# Side-chain preferences at an antibody interface with FliT

The target is the flagellar protein FliT from *Laribacter hongkongensis*.

Target sequence: MAMSEPVHELHSVLRQLEAWLNSSGEDVSQLEAALTRYSEQAALLADLLEQDSVPADQLSGLAELHQRVFALMQSRHADLAHQLSSERQVTRIQRAYGG

Starting antibody Fv, with heavy (HC) and light (LC) chains each numbered sequentially: VH: QVQLVESGAEVKKPGSSVKVSCKASGGSLNNHAASWVRQAPGQGPEWMGGIIPLLVREKYAPKFQGRVTITADDFAGTVYMELSSLRSEDTAMYYCAKSNDMKILSPMDVWGKGTTVTVSS VL: QSVLTQPPSVSAAPGQKVTISCSGSSSNIGVGGVSWYQQLPGTAPKLLIYDNNKRPSGIPDRFSGSKSGTSATLGITGLQTGDEADYYCGTKDRSGTREWVFGGGTKLTVL

Predicted starting complex, target first:
């Protein structure tokens, strides 16, 4: 398997988040959908990793991209938490990116 | 080369909680899983649980499920373990360790020096 | 209480060979890669062997590992007094909620 589907999907979601954050993103529904998709694909990837179904070398580019998105979200942490309509998503943002 | 350093030794009363931190330096934990392992005096190591910080995925040994919480602050390179409802038998050396991959149930290739938690009345 | 069983102690003279056994089950050693850890007095465990027989960088080749069925063995040749330590096997266990398990340890004395 050249690249597992959750790894590909997580790259896609993180690039979408990066673009949204860099454009001053105003469409909160896009942010909420991306965060939901991230959570879904992260859970699938974690399960595959427990099953030894993903070569570890597929993950280095993902970690780098995540770190860029993490920094962008941290700089906007309070604003993003205020904009989101779901208390679950607010808690997720604060847990993951509120540092 | 990543290095791991646990927070300082603690003395606690039965029934209280302890939160131990583990700071990474010389690298980050973003490409790794981290684990907490304890070792009571004169005994072998005992895996308590671990976390994949990038995926926000925790796993706990059944013995500690419900009493242990493992969290991470990927940005600062710190992993935490909180153990609640402390008993005298929780007196041990507590280590943090990392894997070389993002699998919690993988060999632990780097270990901190450990920190003592003493539970006494 | 350890899921993995090791002899409590072994001894041999400097320059000799020793083996340390680790017995488990089909739910752990039978399906998982076995690791070995050295714990020198007063220090944290150090990884010697992973995935049954692989050495991390910096571990000399006089340390070796093997696995057969539900048992694993650490071999140490050319024993040195600095090898006096506790040795632990470890692997994943899938018999219930998945977890990592260690053996109870073997104290190596170099006489």
């Amino acid at each position: 398997m050249a690249m597992s589907e959750p790894v590909h999907e997580l790259h896609s979601v993180l690039r979408q988040l990066e673009a949204w954050l860099n454009s001053s993103g105003e469409d909160v529904s896009q942010l909420e959908a991306a965060l939901t998709r991230y959570s879904e694909q992260a859970a699938l990837l974690a399960d595959l990793l427990e099953q030894d179904s993903v070569p570890a070398d597929q993950l280095s580019g993902l970690a780098e991209l995540h770190q860029r998105v993490f920094a962008l979200m941290q700089s906007r942490h309070a604003d993003l938490a205020h904009q989101l309509s779901s208390e679950r998503q607010v808690t997720r943002i604060q847990r993951a990116y509120g540092g | 080369q990543v290095q791991l350093v646990e927070s300082g030794a603690e003395v606690k009363k039965p029934g209280s909680s302890v939160k131990v931190s583990c700071k990474a330096s010389g690298g980050s934990l973003n490409n790794h899983a981290a684990s907490w392992v304890r070792q009571a005096p004169g005994q072998g190591p005992e895996w308590m649980g671990g976390i994949i910080p990038l995926l926000v995925r925790e796993k706990y040994a059944p013995k500690f499920q419900g009493r242990v919480t493992i969290t991470a602050d990927d940005f600062a390179g710190t992993v935490y373990m909180e153990l609640s409802s402390l008993r005298s038998e929780d007196t041990a050396m507590y280590y943090c360790a990392k894997s070389n991959d993002m699998k919690i149930l993988s060999p632990m290739d780097v270990w901190g020096k450990g920190t003592t938690v003493t539970v006494s009345s | 209480q350890s899921v993995l069983t090791q002899p409590p102690s072994v001894s041999a003279a400097p320059g000799q060979k020793v083996t340390i056994s680790c017995s488990g089950s089909s739910s752990n050693i039978g399906v998982g890669g076995v690791s070995w850890y050295q714990q020198l007095p007063g220090t944290a465990p150090k990884l010697l062997i992973y995935d049954n027989n692989k050495r991390p960088s910096g571990i000399p080749d006089r340390f070796s590992g093997s696995k057969s069925g539900t048992s694993a063995t650490l071999g140490i040749t050319g024993l040195q007094t600095g090898d006096e330590a506790d040795y632990y096997c470890g692997t994943k266990d899938r018999s219930g909620t998945r977890e990592w398990v260690f053996g109870g340890g073997t104290k190596l004395t170099v006489l």

Every structure and binding effect described here is predicted by computation rather than measured.

## CDR-H2 and the surface around target Y38

The first mutant is HC L54R + HC R57K + HC M102I. In CDR-H2, HC L54 makes a backbone hydrogen bond to target Y38 and lies against H66, while HC R57 rests on target A46, hydrogen-bonds to the backbone of A43 and forms salt bridges with D47 and E50. HC M102, in CDR-H3, touches target L59. The mutant ranks worse than the starting sequence, which remains the working design. No reliable binding mode emerges, so the new contacts are unknown. A charge at a largely nonpolar site may be costly, but no edit can be singled out.

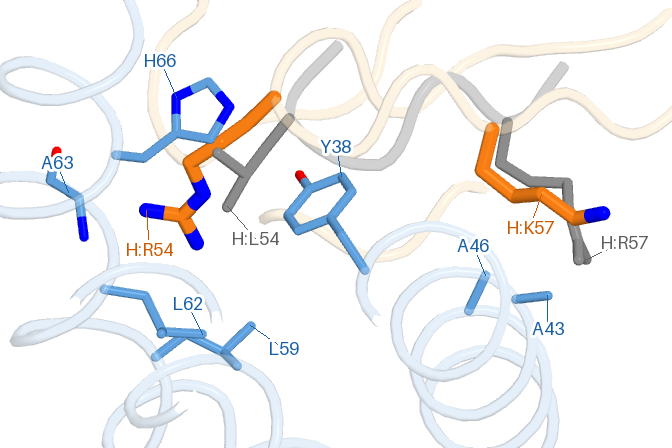
HC L54R and HC R57K near target Y38, A43, A46 and H66, with old side chains in gray, new ones in orange and target residues in blue. Here and below, any dashes link polar atoms that lie close in one sampled model; some don't hold up in repeat predictions, and the text doesn't count them.

HC L54M changes only the leucine that meets target Y38 and H66. Predicted affinity rises sharply, and this mutant becomes the working design. The methionine keeps those contacts and also reaches target L62 and A63, while HC K59 gains a salt bridge with target E50. Being longer than leucine and unbranched, methionine can probably bend along the helix and cover nonpolar surface that was previously out of reach.

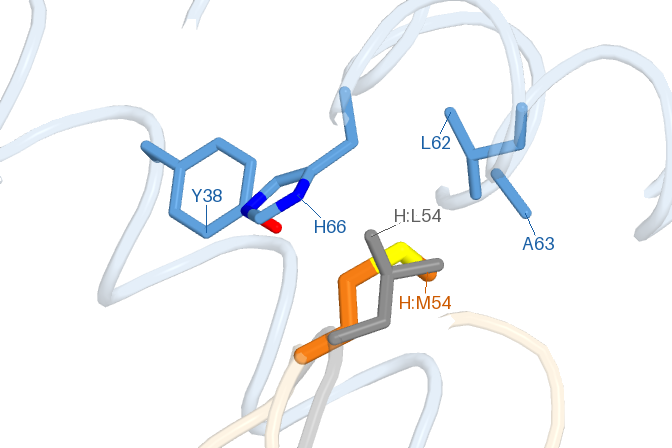
HC L54M with target Y38, L62, A63 and H66.

## CDR-H1 and CDR-H3

The next mutant is HC N31T + HC K103Y + HC I104F. HC N31, in CDR-H1, touches target A63; in CDR-H3, HC K103 pairs with target D52 and HC I104 has no persistent partner. Predicted affinity is essentially unchanged, and the edits are not kept. The threonine extends to target H66 and Q67, hydrogen-bonding to the latter. The tyrosine trades the salt bridge for contact with target L49 and E50, including a hydrogen bond to E50, and the phenylalanine finds no partner. HC M102 gains target A63, but HC N30 loses its hydrogen bond to target H66. Gains and losses may simply cancel.

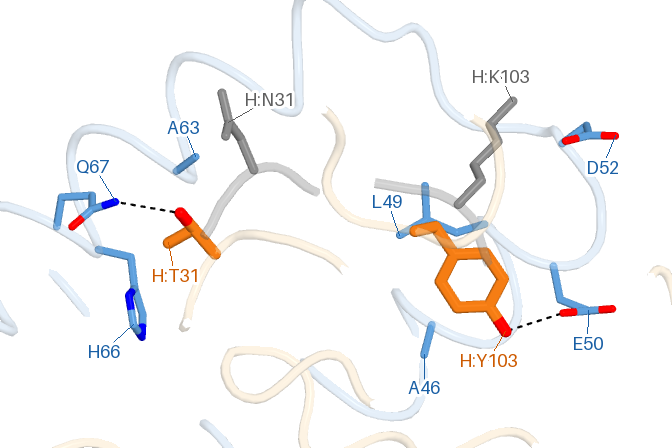
HC K103Y and HC N31T with target L49, E50, D52, A63, H66 and Q67.

HC K103Y alone replaces the lysine that pairs with target D52. It scores level with the working design and is set aside. Here the tyrosine lies against target L49 and D52 and hydrogen-bonds to the backbone of V54. The salt bridge therefore seems dispensable, perhaps because an ion pair near solvent gains little over leaving its charges hydrated.

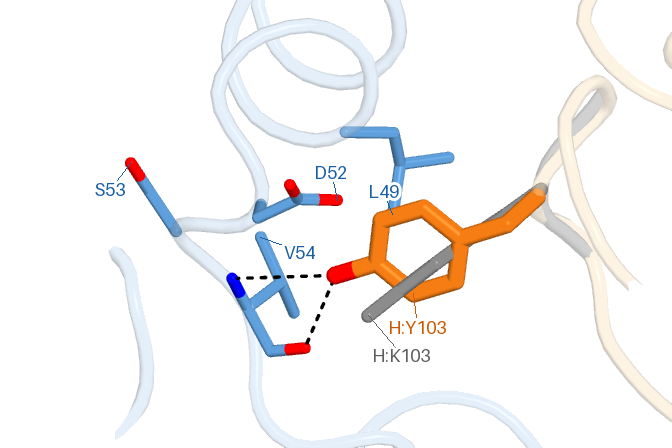
HC K103Y with target L49, D52, S53 and V54.

## The hydrophobic centre and its polar border

HC L55F alters the CDR-H2 leucine that sits against target A42, L45 and A46. The edit is predicted to destabilize the complex greatly and is dropped. Phenylalanine retains those neighbours and adds target L49, so the contacts alone do not explain the loss. A rigid ring may fit poorly against a helix face that leucine already matches: touching more of the target need not mean fitting it better.

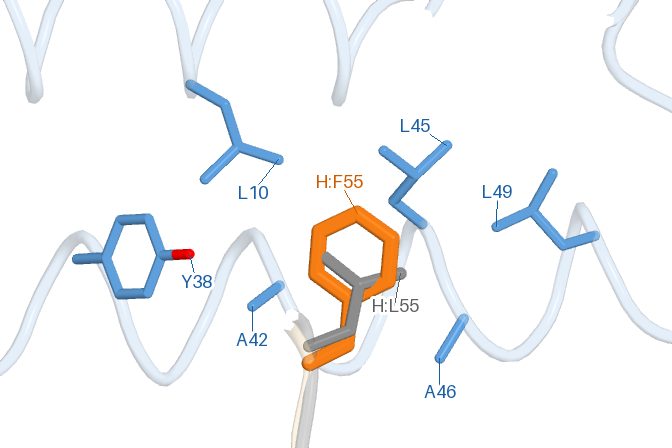
HC L55F with target A42, L45, A46 and L49.

In HC N30L + HC K103W + LC K92R, the edits replace an asparagine hydrogen-bonded to target H66 and the lysines of CDR-H3 and CDR-L3 that pair with target D52. This mutant ranks far worse, leaving the working design as it is. The leucine moves to target F70, and framework residue HC F75 picks up target H77. The tryptophan lies against target L49 and D52 and hydrogen-bonds to the L49 backbone, whereas the arginine only grazes D52. Added bulk around D52 could be responsible, but the effects of the edits cannot be separated.

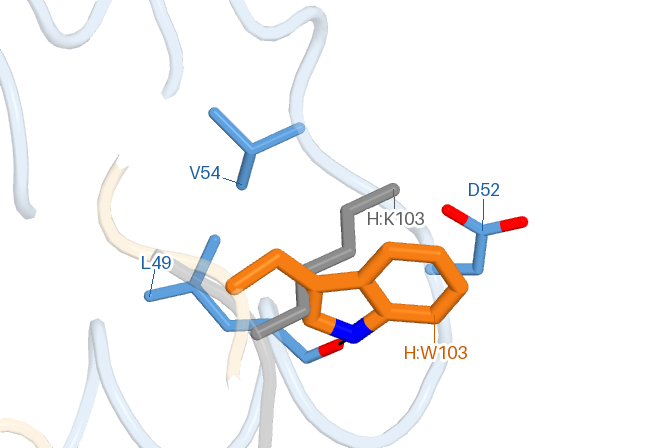
HC K103W with target L49, D52 and V54.

HC M54F exchanges the methionine that spans target L62, A63 and H66 and bonds through its backbone to Y38. Predicted affinity falls steeply, so methionine stays. The phenylalanine preserves the backbone bond and the contacts with target L62 and H66, but misses A63, and HC N30 no longer bonds to target H66. Since leucine also does much less well here, hydrophobicity appears insufficient. The site probably favors a slender chain that can adapt its shape.

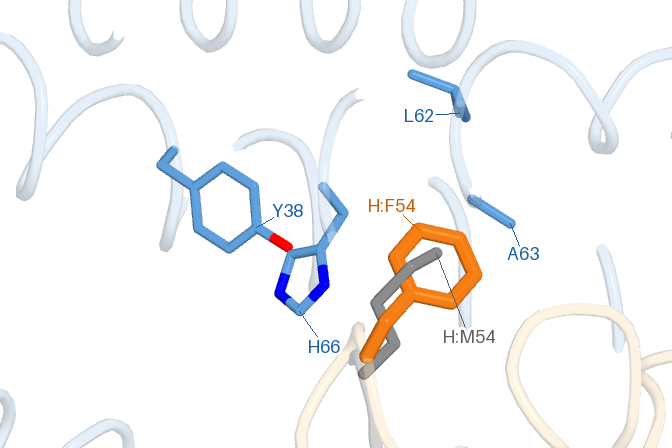
HC M54F with target Y38, L62, A63 and H66.

HC N31I + HC R57K + HC K103Y changes the asparagine beside target A63, the arginine that engages target A43, A46, D47 and E50, and the lysine paired with target D52. The combination is expected to reduce affinity and is not adopted. Isoleucine touches target A63 and Q67 without a hydrogen bond, and tyrosine makes the same contacts as it does alone. The new lysine keeps only target A46. As HC K103Y is neutral by itself, suspicion falls on the other edits, especially HC R57K, whose amine does not reproduce the polar bonds of arginine's broad guanidinium group.

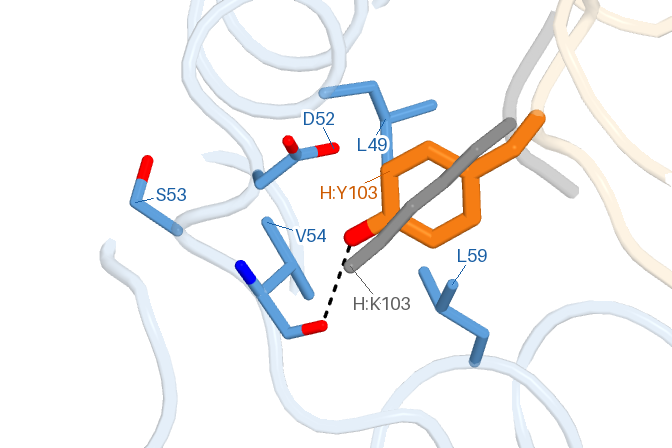
HC K103Y with target L49, D52, V54 and L59.

HC R57A shortens the arginine that rests on target A46 and bonds to A43, D47 and E50. It scores below the working design, which keeps its arginine. Alanine scarcely reaches target A46 and makes no polar bonds, although HC F75 gains contact with target Q67. This single edit suggests that the arginine makes a real contribution, with its aliphatic stem covering a small nonpolar residue and its tip meeting the acids beyond.

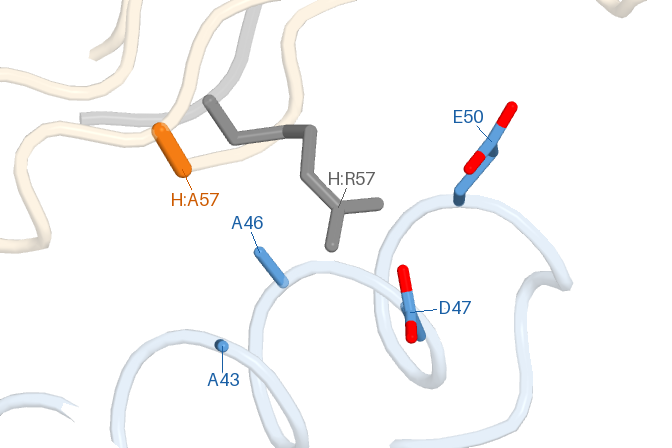
HC R57A with target A43, A46, D47 and E50.

The mutant HC M54I + HC L55H + LC R98N involves the methionine at target Y38, L62, A63 and H66, the leucine at target A42, L45 and A46, and a CDR-L3 arginine hydrogen-bonded to the backbone of target E50. It ranks much worse and is discarded. The model cannot place this antibody on FliT with confidence. Branching at HC position 54 and a polar ring at HC position 55 are both plausible liabilities, though neither is isolated here.

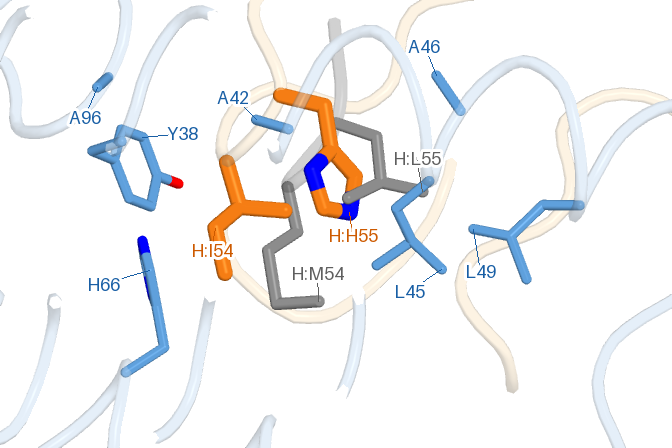
HC L55H and HC M54I with target Y38, A42, L45, A46 and H66.

HC L55D puts aspartate in place of the leucine contacting target A42, L45 and A46. A large drop in affinity is predicted, and leucine is retained. Again there is no dependable pose from which to read contacts. Burying a carboxylate against nonpolar side chains would strip it of water without offering compensating bonds, and nearby target D47 and E50 may add repulsion.

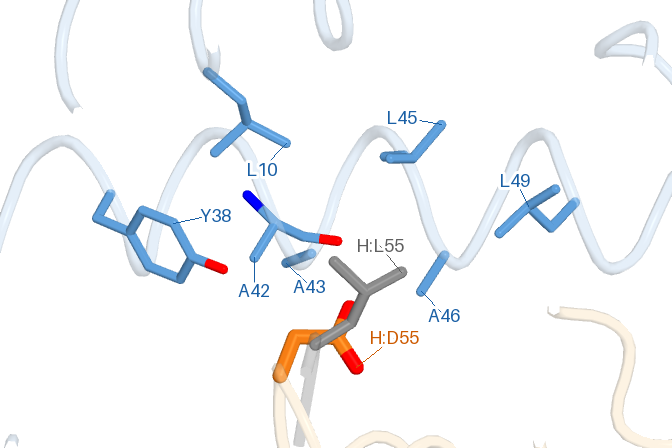
HC L55D, overlaid on the earlier design's pose, with target A42, L45, A46 and L49.

## The acidic edge and the surrounding loops

HC V56A + HC K103S + LC K92Y replaces a CDR-H2 valine with no lasting target contact and both lysines that pair with target D52. The mutant is predicted to stabilize the complex, and all three edits enter the working design. Neither the alanine nor the tyrosine holds a target contact, and the serine only brushes target L49. HC L105, however, now lies against target D52, which still pairs with LC R94. Thinning a cluster of positive charges or letting the loops settle differently may help, but the contacts give no clear explanation and the credit belongs to the set.

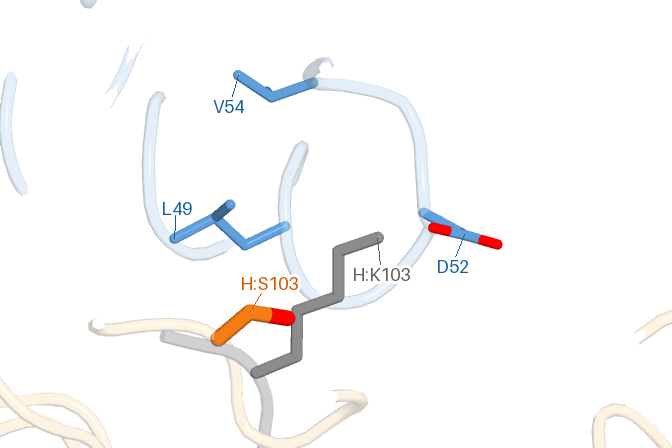
HC K103S with target L49, D52 and V54.

HC L55V + HC R57L + LC T97I changes the leucine on target A42, L45 and A46, the arginine at target A43, A46, D47 and E50, and a CDR-L3 threonine with no regular partner. It scores far below the working design and goes no further. Its placement on the target is too uncertain to describe. Valine may leave a gap and leucine cannot form arginine's salt bridges, which would agree with earlier results at these positions, but their shares of the loss are unknown.

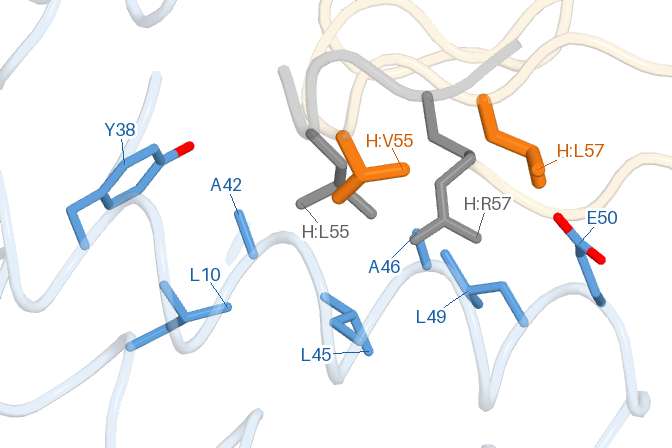
HC L55V and HC R57L with target A42, L45, A46 and E50.

LC G33S adds a side chain to a CDR-L1 glycine that makes no sustained contact with FliT. The ranking hardly moves, and the edit is not carried forward. Serine likewise stays clear of the target, so this position probably lies too far from it for a small change to matter.

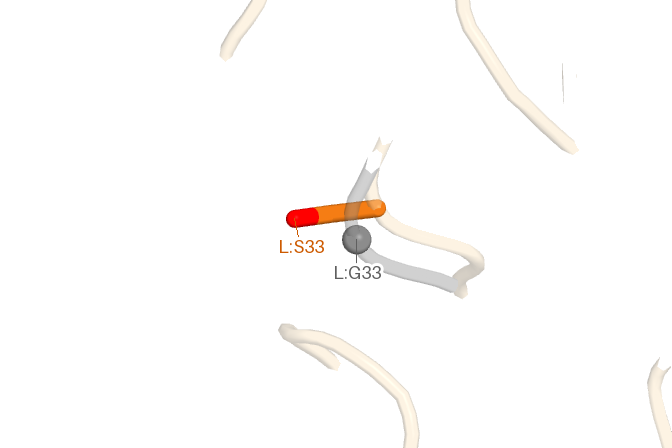
LC G33S, with no target residue close enough to be drawn.

HC R57Y substitutes tyrosine for the arginine that covers target A46 and bonds to A43, D47 and E50. The edit is expected to reduce affinity severely, so the working design stands. Tyrosine still covers target A46 and hydrogen-bonds to E50, but the salt bridges and the bond to the A43 backbone disappear. A neutral hydroxyl on a stiff ring seems a poor substitute for a charged group on a flexible stem.

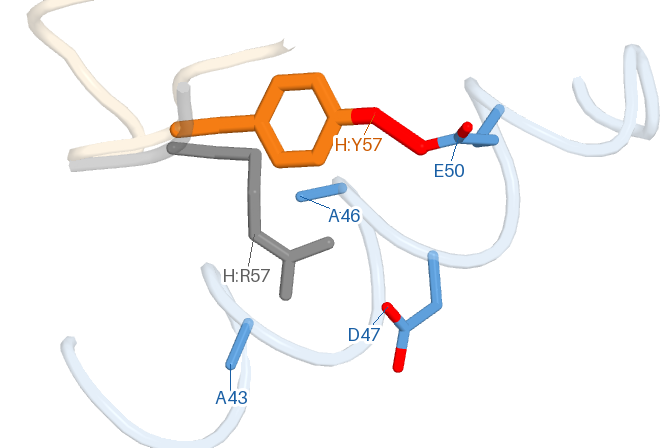
HC R57Y with target A43, A46, D47 and E50.

HC R57I places isoleucine at the same site, where arginine meets target A43, A46, D47 and E50. Predicted affinity falls a long way, and arginine again stays. Only the contact with target A46 survives, and LC R94 also loses its salt bridge with target D52. Both isoleucine and tyrosine appear more damaging than alanine, although alanine was compared with an earlier working design. Ill-fitting bulk may thus add to the cost of losing the charge.

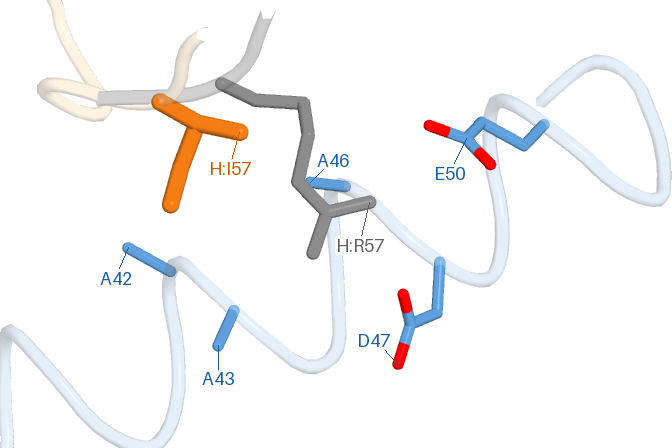
HC R57I with target A43, A46, D47 and E50.

HC N31T, now on its own, replaces the asparagine that touches target A63. It is expected to enhance affinity and becomes the working design. Threonine contacts target A63, H66 and Q67 and hydrogen-bonds to Q67, while LC R98 gains a hydrogen bond to target Q51. Its methyl and hydroxyl groups probably suit this partly nonpolar, partly polar patch. The same contacts accompanied no net gain in HC N31T + HC K103Y + HC I104F, suggesting that the companion edits or the earlier background masked the benefit.

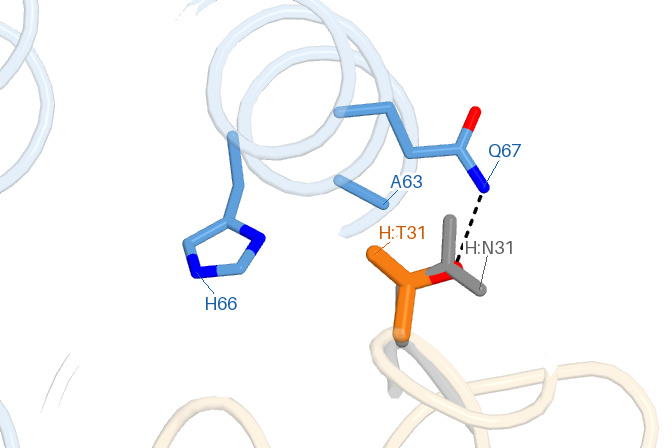
HC N31T with target A63, H66 and Q67.

## The interface as a whole

The best design overall is HC N31T + HC L54M + HC V56A + HC K103S + LC K92Y. It ranks far better than the starting antibody, and its interface is predicted with confidence.

Final sequence: VH: QVQLVESGAEVKKPGSSVKVSCKASGGSLNTHAASWVRQAPGQGPEWMGGIIPMLAREKYAPKFQGRVTITADDFAGTVYMELSSLRSEDTAMYYCAKSNDMSILSPMDVWGKGTTVTVSS VL: QSVLTQPPSVSAAPGQKVTISCSGSSSNIGVGGVSWYQQLPGTAPKLLIYDNNKRPSGIPDRFSGSKSGTSATLGITGLQTGDEADYYCGTYDRSGTREWVFGGGTKLTVL

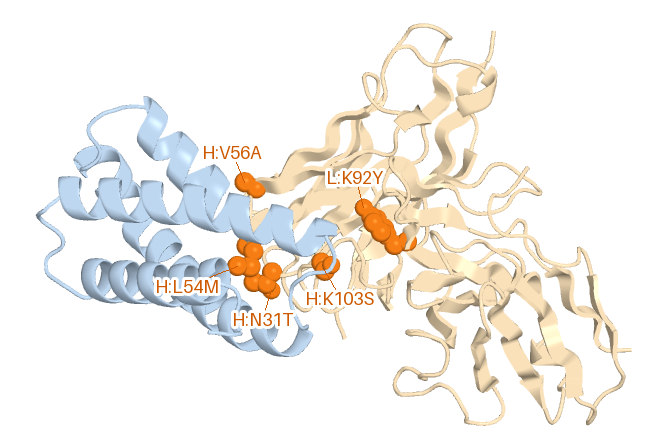
The final complex, with FliT in pale blue, the antibody in pale orange and the side chains that differ from the start as orange spheres.

The predictions favor a binder anchored through CDR-H2. HC position 54 does best with flexible methionine, which in the final model lies on target L62 and H66 and bonds through its backbone to Y38. HC position 55 favors leucine against target A42, L45 and A46. HC position 57 favors arginine, which crosses target A46 to bond with the A43 backbone and the acids D47 and E50. Beside this core, a small hydroxyl-bearing threonine at HC position 31 suits target A63, H66 and Q67.

Further support comes from positions that were varied little or not at all. HC N30 touches target F70, HC F75 covers target F70, Q74 and H77, and HC M102 meets target L49, L59 and A63. At the acidic edge, HC L105 lies on target E50 and D52, LC R94 pairs with target D52, and LC R98 bonds to target Q51 and the E50 backbone.

The predictions disfavor phenylalanine at HC positions 54 and 55, a negative charge at HC position 55, and every replacement tried for HC R57. They also give no reason to surround each target acid with positive charge: the arginine at D47 and E50 appears important, whereas the lysines at D52 can be given up.